The target is a Knr4/Smi1-like domain-containing protein from Bacillales.

Target sequence: MKLKQLFQNKKVLFTGGVELSEVEKAEKELSVSFPEDYKELLIEYGAISVGSHEISALGVEGDLNVVELTKEEREFAPNNELQEYIVIQNLGIEGLLIVLDSEGNVYEYVNGKFKKIYKDFYSYLKMEICV

Starting minibinder sequence: GARLRRREVVAEYDLVVRSENGPIAPWIADYVLPRLAQLERRIRYRERRRRSGRVEFYERDAELRYLGDDRVQVRIRVRYRVTERRRRRR

Predicted starting complex, target first:
């Protein structure tokens, strides 16, 4: 699936992609295999901003860095419940997060609760972000 | 002193962004204020769940440095102060 087609005619800001080796380092650091469609974003675009949405990635520091964001949120999560997930977006609404598991499922996460919203990252981008 | 603790913090968002479709200049400014607001909301939430105290923002800076038709350095900086709000009673 080509992200370029999805972003066609959209106002997309991006920071620039990273090499696969940097993605593999992040996977090891978080102990989670990243879904292939999310890795495409990391390699081709880096962090993106579309409208009010910001998707964290690699090659940047702070809350747009998926490793830093995931580690911070893991510190607050009860019962180590985020150890098998990566946090790709902080929606800025009282701790509402978007997280992925290694199978590519997309969840809203808040107050210790997961709600699966999409079967893969591309669907999340298409239906919620690039509208 | 020992009764109330106070600290000042600088939070900075500093990166180079590119535009996927077309020149960045006409609309990059529309990105700045929403990003500032989002940064402040994230800071308030972070300090609240750490139970740090009252958060006051007292300086907000934003700079755009155009590096070409399709690249801009965006620097957003906020300065804020955290003050313990109250002592616990028993």
């Amino acid at each position: 699936m080509k992200l370029k087609q999805l972003f066609q005619n959209k106002k997309v800001l991006f920071t620039g992609g990273v090499e696969l080796s940097e993605v593999e380092k992040a996977e090891k650091e978080l102990s989670v295999s990243f879904p292939e469609d999310y890795k495409e974003l990391l390699i081709e675009y880096g962090a993106i901003s579309v409208g009010s949405h910001e998707i964290s990635a690699l090659g940047v520091e702070g809350d747009l860095n998926v490793v830093e964001l995931t580690k911070e949120e893991r510190e607050f999560a009860p019962n180590n419940e985020l150890q098998e997930y990566i946090v790709i977006q902080n929606l800025g609404i009282e701790g509402l997060l978007i997280v992925l598991d290694s199978e590519g499922n997309v969840y809203e996460y808040v107050n210790g609760k997961f709600k699966k919203i999409y079967k893969d990252f591309y669907s999340y981008l298409k239906m919620e972000i690039c509208v | 002193g020992a009764r109330l603790r106070r600290r000042e913090v600088v939070a900075e968002y500093d990166l180079v962004v590119r535009s996927e479709n077309g020149p960045i200049a006409p609309w990059i400014a529309d990105y700045v204020l929403p990003r500032l607001a989002q940064l402040e909301r994230r800071i308030r939430y972070r300090e609240r769940r750490r139970r740090s105290g009252r958060v006051e923002f007292y300086e907000r800076d934003a700079e755009l440095r155009y590096l070409g038709d399709d690249r801009v350095q965006v620097r957003i900086r906020v300065r804020y102060r955290v003050t313990e709000r109250r002592r616990r009673r028993r």

All structures and binding outcomes here come from prediction, and none has been measured.

## Candidate 1

The binder mutations are Tyr13 to His and Asn21 to Val. Strand residue Tyr13 packs against target Leu64, while loop residue Asn21 hydrogen-bonds to the backbone of target Phe7 and Lys10. The pair presumably leaves binding on par with the starting design, which stays.

His13 finds no stable partner, and Val21 rests against target Asn9 and Lys10. Either the lost contacts matter little or the new packing offsets them.

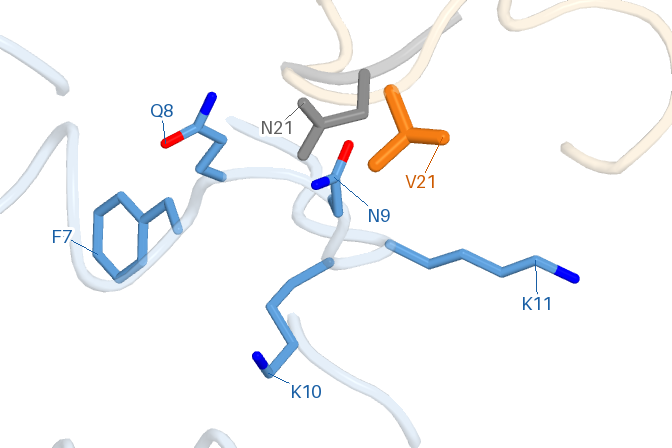
Asn21 to Val beside target Phe7, Asn9 and Lys10, with the old side chain gray, the new one orange and target residues blue. The close-ups each come from a single predicted structure, whose polar contacts are dashed; a bond that most other predictions lack is treated as absent in the text.

## Candidate 2

Tyr31 goes to Phe and Gln38 to Arg, both in the binder's first helix. Tyr31 lies against target Leu13 and Ser49 and hydrogen-bonds to Glu54, while Gln38 only grazes target Ser52, Glu54, Asn90 and Leu91. Predicted binding is judged equivalent, so neither is kept.

Phe31 preserves the packing without the hydrogen bond. Arg38 bonds to the target's Ser52 backbone and pairs with Glu54, but binder Arg42 loses Glu54 and Asn90, suggesting one arginine merely displaces another.

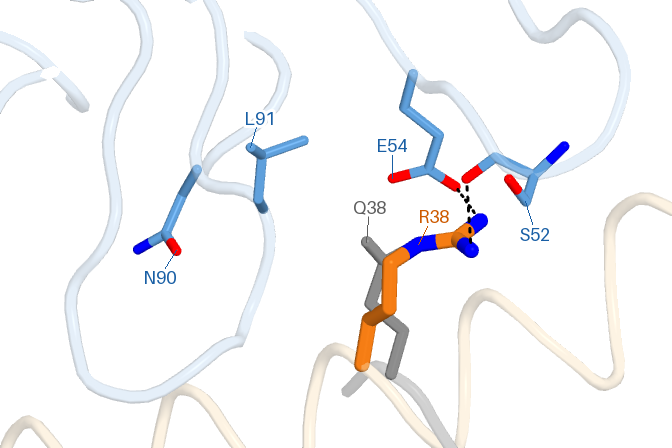
Gln38 to Arg near target Ser52, Glu54, Asn90 and Leu91.

## Candidate 3

Arg35, a helix residue forming a salt bridge with target Glu54, becomes Asn. Recognition of the target is expected to continue unaltered, and the starting design stays.

The shorter, neutral Asn35 only brushes Glu54, so this salt bridge appears dispensable.

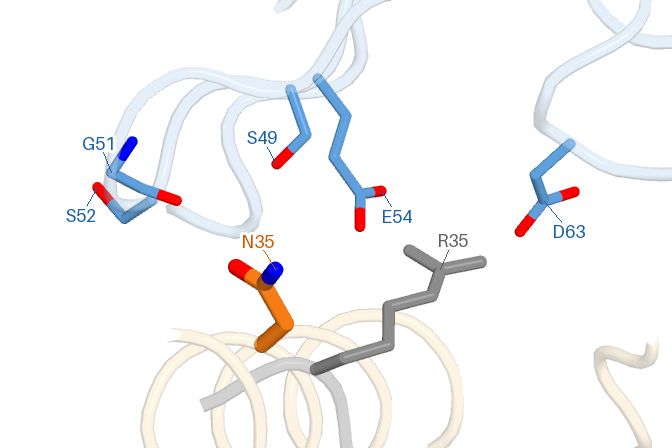
Arg35 to Asn near target Ser49, Gly51, Ser52 and Glu54.

## Candidate 4

Gln38 goes to Asn and Tyr45 to Asp. Gln38 sits loosely near target Ser52 and Glu54, and binder Tyr45, further along the helix, leans on target Glu94 and Gly95. The modelled interaction benefits, making this the best design so far, with both mutations carried forward.

Asn38 hydrogen-bonds to target Glu54 and the Ser52 backbone. Asp45 packs against target Gly92 and Glu94 and bonds to the backbone of Glu94 and Gly95, although binder Arg48 loses its Glu94 salt bridge. Short polar side chains plausibly suit these exposed loop backbones, but neither mutation can be credited alone.

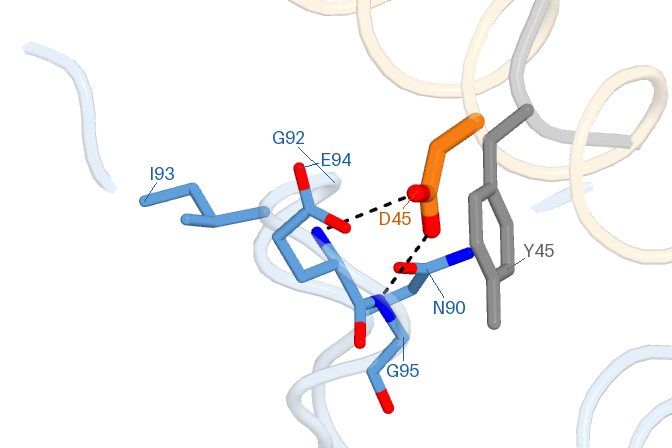
Binder Tyr45 to Asp beside target Gly92, Glu94 and Gly95.

## Candidate 5

Val17 goes to Thr and Arg42 to Glu. Strand residue Val17 touches target Leu13 and Phe14, while helix residue Arg42 pairs with target Glu54 and Asp63 and rests on Asn90. This presumably makes the binder far inferior to the best design so far, and both are dropped.

Thr17 bonds to the target's Phe14 backbone. Glu42 puts negative charge beside target Glu54 and Asp63, and binder Asp45 loses its hold on target Gly92 and Glu94. Repulsion is the likeliest cause, though Thr17 may contribute.

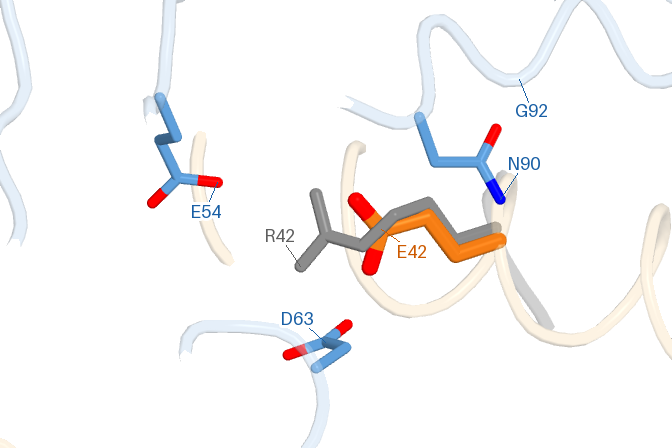
Arg42 to Glu near target Glu54, Asp63 and Asn90.

## Candidate 6

Arg42, the partner of target Glu54, Asp63 and Asn90, becomes Lys. Computed binding is equivalent to the best design so far, so Arg stays.

Lys42 reproduces the salt bridges and packing, suggesting that positive charge matters more here than arginine's particular shape.

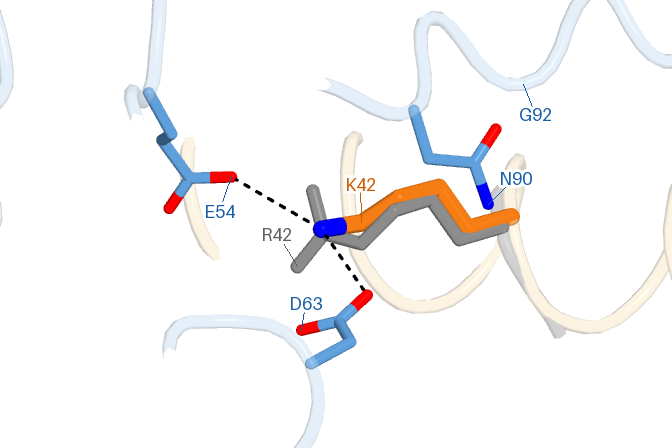
Arg42 to Lys near target Glu54, Asp63 and Asn90.

## Candidate 7

Ser19, a strand residue that skims target Val12, Leu13 and Phe14, becomes Thr. Recognition is predicted to stay level, and the mutation is set aside.

Thr19 bonds to the target's Val12 backbone while binder Glu20 lets go of Val12, which looks like an even trade.

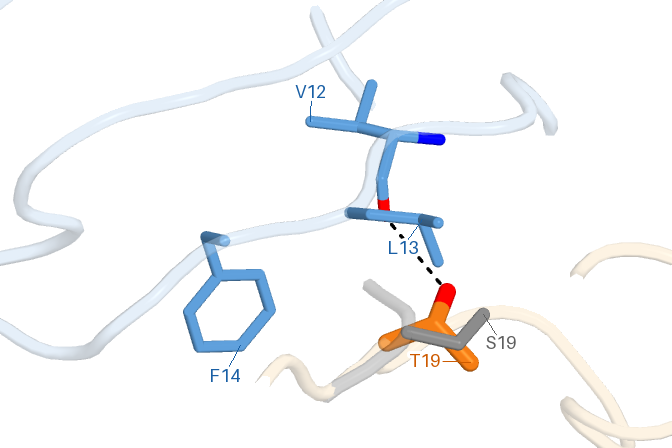
Ser19 to Thr beside target Val12, Leu13 and Phe14.

## Candidate 8

Ile24, a loop residue packed against target Leu13, becomes Trp. The predicted interaction suffers, so Ile stays.

Trp24 makes no lasting contact with the target. Its large ring may be hard to accommodate where isoleucine fits.

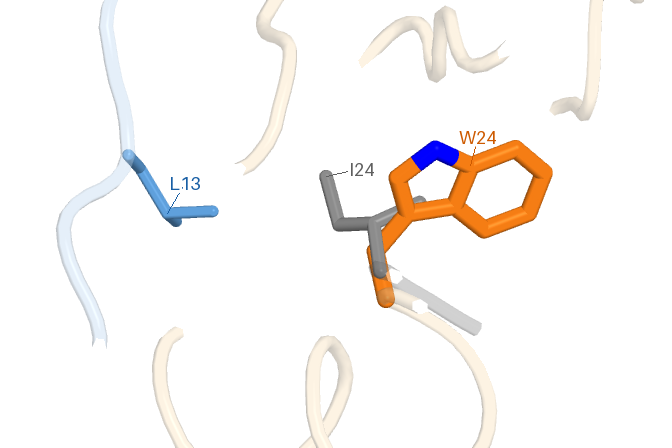
Ile24 to Trp near target Leu13.

## Candidate 9

Asn38 goes to Lys and Arg41 to Leu. Asn38 bonds to target Glu54 and the Ser52 backbone, while Arg41, a helical turn away, bonds to the target's Leu91 backbone and lies against Gly92. Binding is presumably inferior to the best design so far, and neither is kept.

Lys38 retains only the Ser52 bond. Leu41 has no side-chain hydrogen-bond donor and hardly reaches Gly92. Losing these polar contacts probably costs, though the blame cannot be divided.

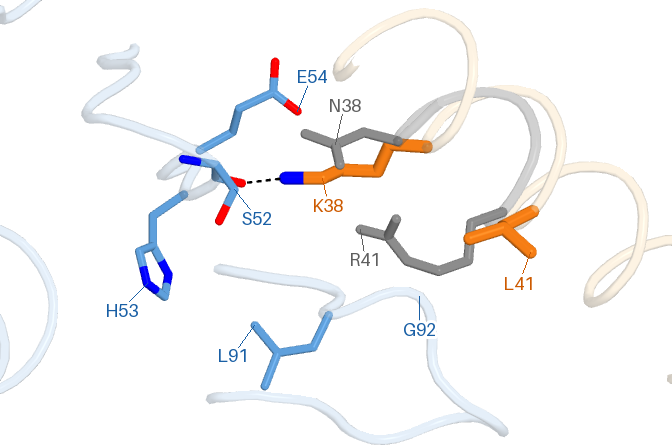
Asn38 to Lys and Arg41 to Leu near target Ser52, Glu54, Leu91 and Gly92.

## Candidate 10

Pro34, a helix residue with no consistent target contact, becomes Asp. Predicted binding is judged better, so this becomes the best design so far, with Asp34 joining Asn38 and Asp45.

Asp34 packs against target Ser52, and neighboring binder Arg35 gains a salt bridge with target Asp63 and packing on Leu64. Proline cannot donate a helical backbone hydrogen bond, so removing it may also help the helix settle against the target.

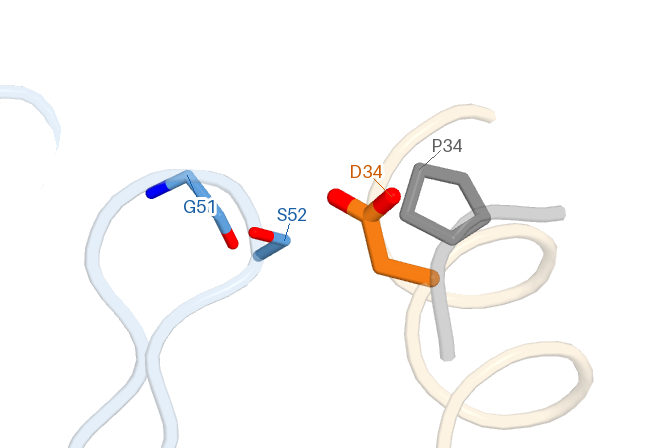
Pro34 to Asp beside target Gly51 and Ser52.

## Candidate 11

Leu15 goes to Ile and Arg42 to Lys. Strand residue Leu15 touches target Val60, and Arg42 pairs with target Glu54 and Asp63 and bonds to the Asn90 backbone. Recognition is expected to continue unaltered, and neither is adopted.

Ile15 reaches target Thr15 as well as Val60. Lys42 loses the backbone bond but keeps the salt bridges, again suggesting that charge is what counts.

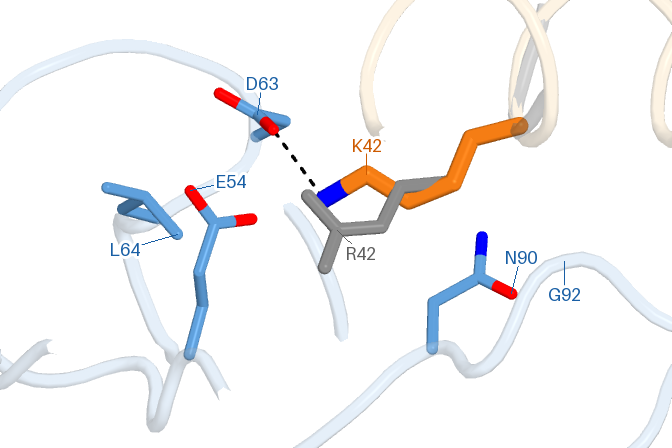
Arg42 to Lys among target Glu54, Asp63, Leu64 and Asn90.

## Candidate 12

Arg50, a helix residue that pairs with target Glu72 and lies against Phe76, becomes Met. The modelled interaction is unaffected, so Arg stays.

Met50 keeps the Phe76 contact without the salt bridge. A long side chain against that ring may be enough.

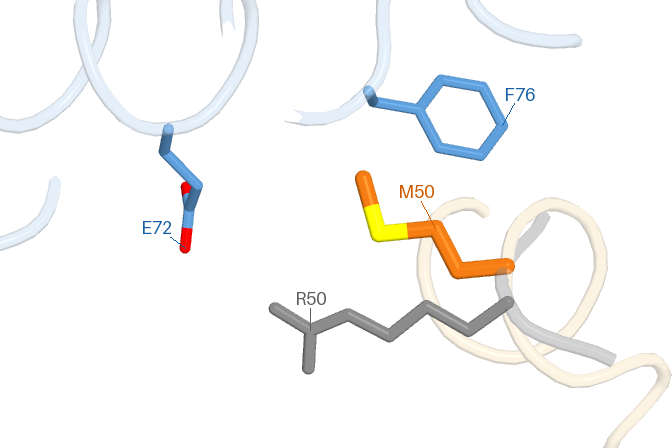
Arg50 to Met near target Glu72 and Phe76.

## Candidate 13

Glu20 becomes Lys. This loop residue makes a backbone-to-backbone bond with target Val12, packs on target Val12, Phe14 and Tyr45, and hydrogen-bonds to that tyrosine. Binding presumably remains on par with the best design so far, which stands.

Lys20 retains only the Phe14 packing. The contacts do not explain why so much can be lost without a predicted cost.

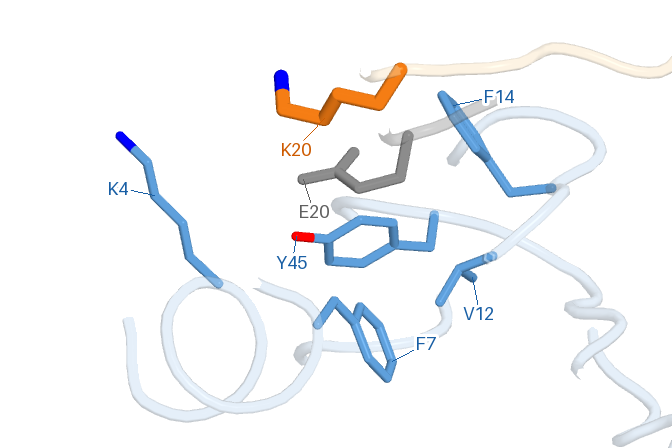
Glu20 to Lys near target Val12, Phe14 and Tyr45.

## Candidate 14

Tyr31 goes to Leu and Arg35 to Tyr. Tyr31 lies against target Leu13 and Ser49, while Arg35 pairs with target Glu54 and Asp63 and packs on Leu64. Computed binding comes out worse, and both are discarded.

Leu31 keeps the same partners. Tyr35 still touches Glu54 and Leu64 and hydrogen-bonds to Asp63, but the salt bridges vanish, and binder Tyr13, Leu15 and Leu39 lose packing. Since Asn35 was tolerated in the starting design, lost charge may not be the whole story. Tyrosine's bulk at 35 or the missing ring at 31 could matter.

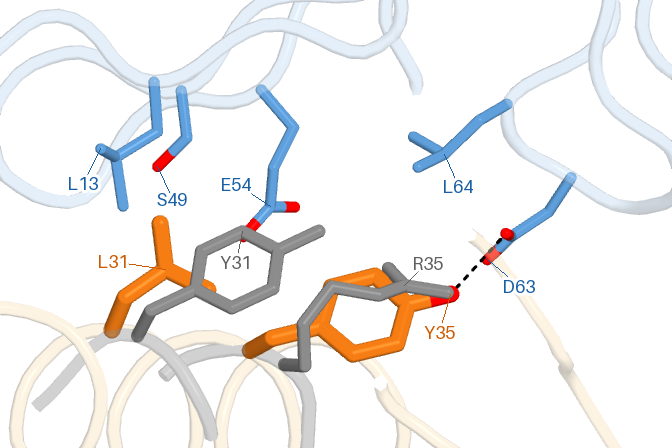
Tyr31 to Leu and Arg35 to Tyr near target Leu13, Ser49, Glu54, Asp63 and Leu64.

## Candidate 15

Trp27, a helix residue resting against target Lys11, becomes Tyr. Recognition is predicted to hold steady, so Trp stays.

Tyr27 touches target Lys11 and Leu13, and the smaller aromatic ring seems to serve equally well.

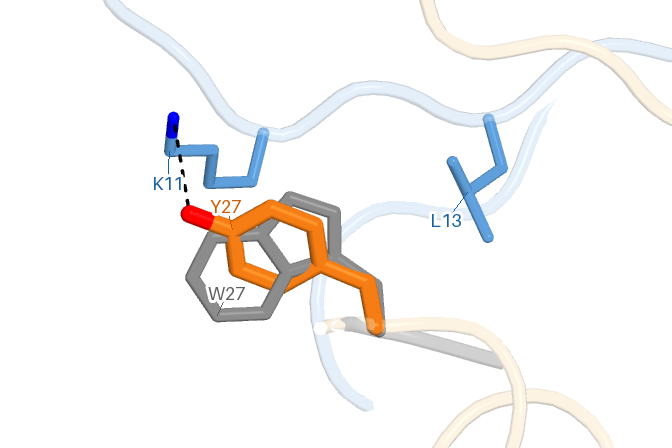
Trp27 to Tyr beside target Lys11 and Leu13.

## Candidate 16

Glu20 goes to Phe and Leu39 to Tyr. Glu20 contacts target Val12, Phe14 and Tyr45, and helix residue Leu39 touches target Asp63. The predicted interaction is unaffected, and neither is carried forward.

Phe20 keeps the Val12 backbone bond and extends its packing to target Lys4 and Phe7, but cannot hydrogen-bond to target Tyr45. Tyr39 stays on Asp63. Broader packing here apparently brings no net gain.

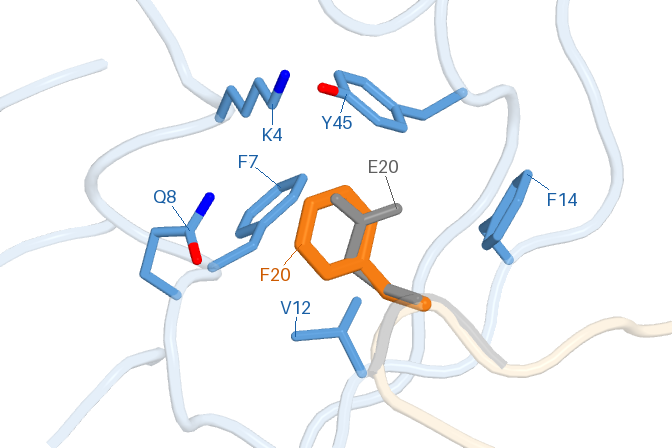
Glu20 to Phe among target Lys4, Phe7, Val12, Phe14 and Tyr45.

## Candidate 17

Asp34, which packs against target Ser52, becomes Glu. Binding is presumably on par with the best design so far, so Asp stays.

Glu34 reaches target Gly51 as well as Ser52. Exact length seems unimportant, consistent with the earlier gain coming from either an acidic side chain or the removal of proline.

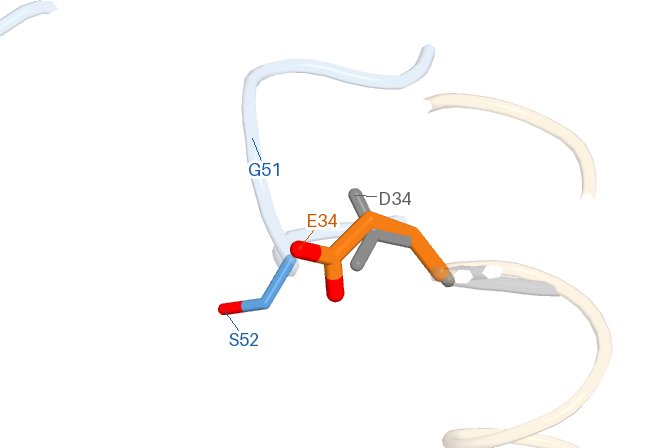
Asp34 to Glu beside target Gly51 and Ser52.

## Candidate 18

Val17 goes to Met and Ile24 to Ser. Val17 now only brushes target Phe14 and Thr15, while Ile24 packs against target Leu13. Predicted binding is judged equivalent, and neither is kept.

Met17 packs against target Leu13, Phe14 and Thr15, though binder Glu20 loses Val12 and Phe14. Ser24 has no stable contact, but binder Pro23 and Ile28 take up Leu13. Such compensation may explain why this pair is tolerated when Trp24 is not.

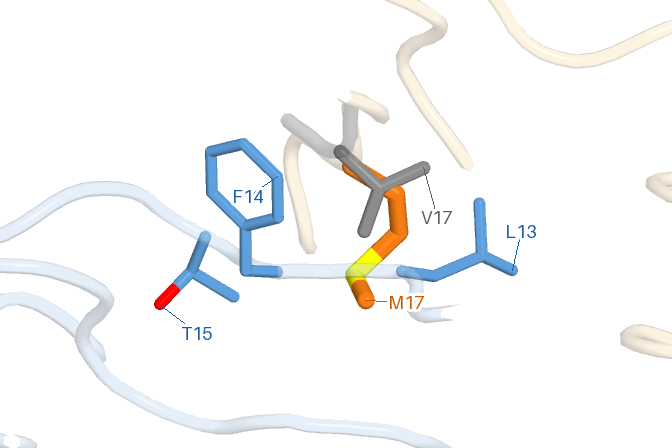
Val17 to Met beside target Leu13, Phe14 and Thr15.

## What the predictions favor

The overall best is candidate 10, carrying Pro34 to Asp, Gln38 to Asn and Tyr45 to Asp. It is predicted to bind far better than the starting design, with a confidently modelled interface.

Final sequence: GARLRRREVVAEYDLVVRSENGPIAPWIADYVLDRLANLERRIRDRERRRRSGRVEFYERDAELRYLGDDRVQVRIRVRYRVTERRRRRR

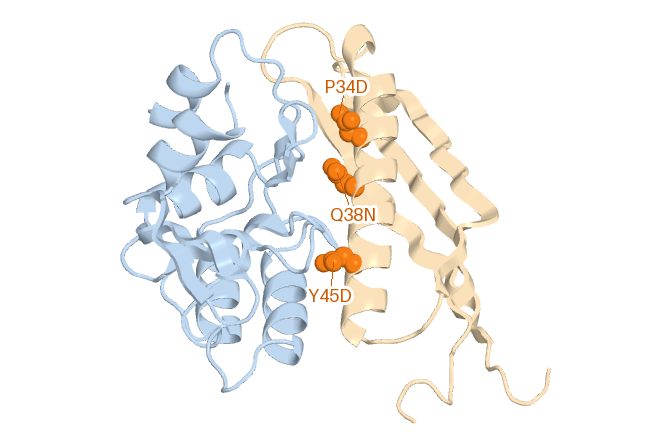
The final complex, with the target pale blue, the binder pale orange and side chains that differ from the start as orange spheres.

The predictions favor a binder helix whose polar face matches the target's acidic patch and exposed loops. Binder position 42 wants Arg or Lys facing target Glu54 and Asp63. Position 34 does better with Asp than Pro beside target Ser52, and Glu serves equally. Asn38 and Asp45 are favored as a pair, bonding to target Glu54 and the backbone around Ser52 and Glu94, with binder Arg41 reaching the target's Leu91 backbone.

On one flank, binder Arg46, Arg49 and Arg50 meet target Glu72, Glu73 and Phe76, though Met suffices at 50. On the other, binder Arg18 and Glu20 pair with the backbone of target Phe14 and Val12, while binder Ile24 and aromatic residues at 27 and 31 cover target Lys11 and Leu13. Extra packing on that side brings no predicted gain.

The predictions argue against Trp at binder position 24, Lys38 with Leu41, and Leu31 with Tyr35. Above all, they suggest avoiding negative charge at 42, which, together with Thr17, gives the largest predicted loss.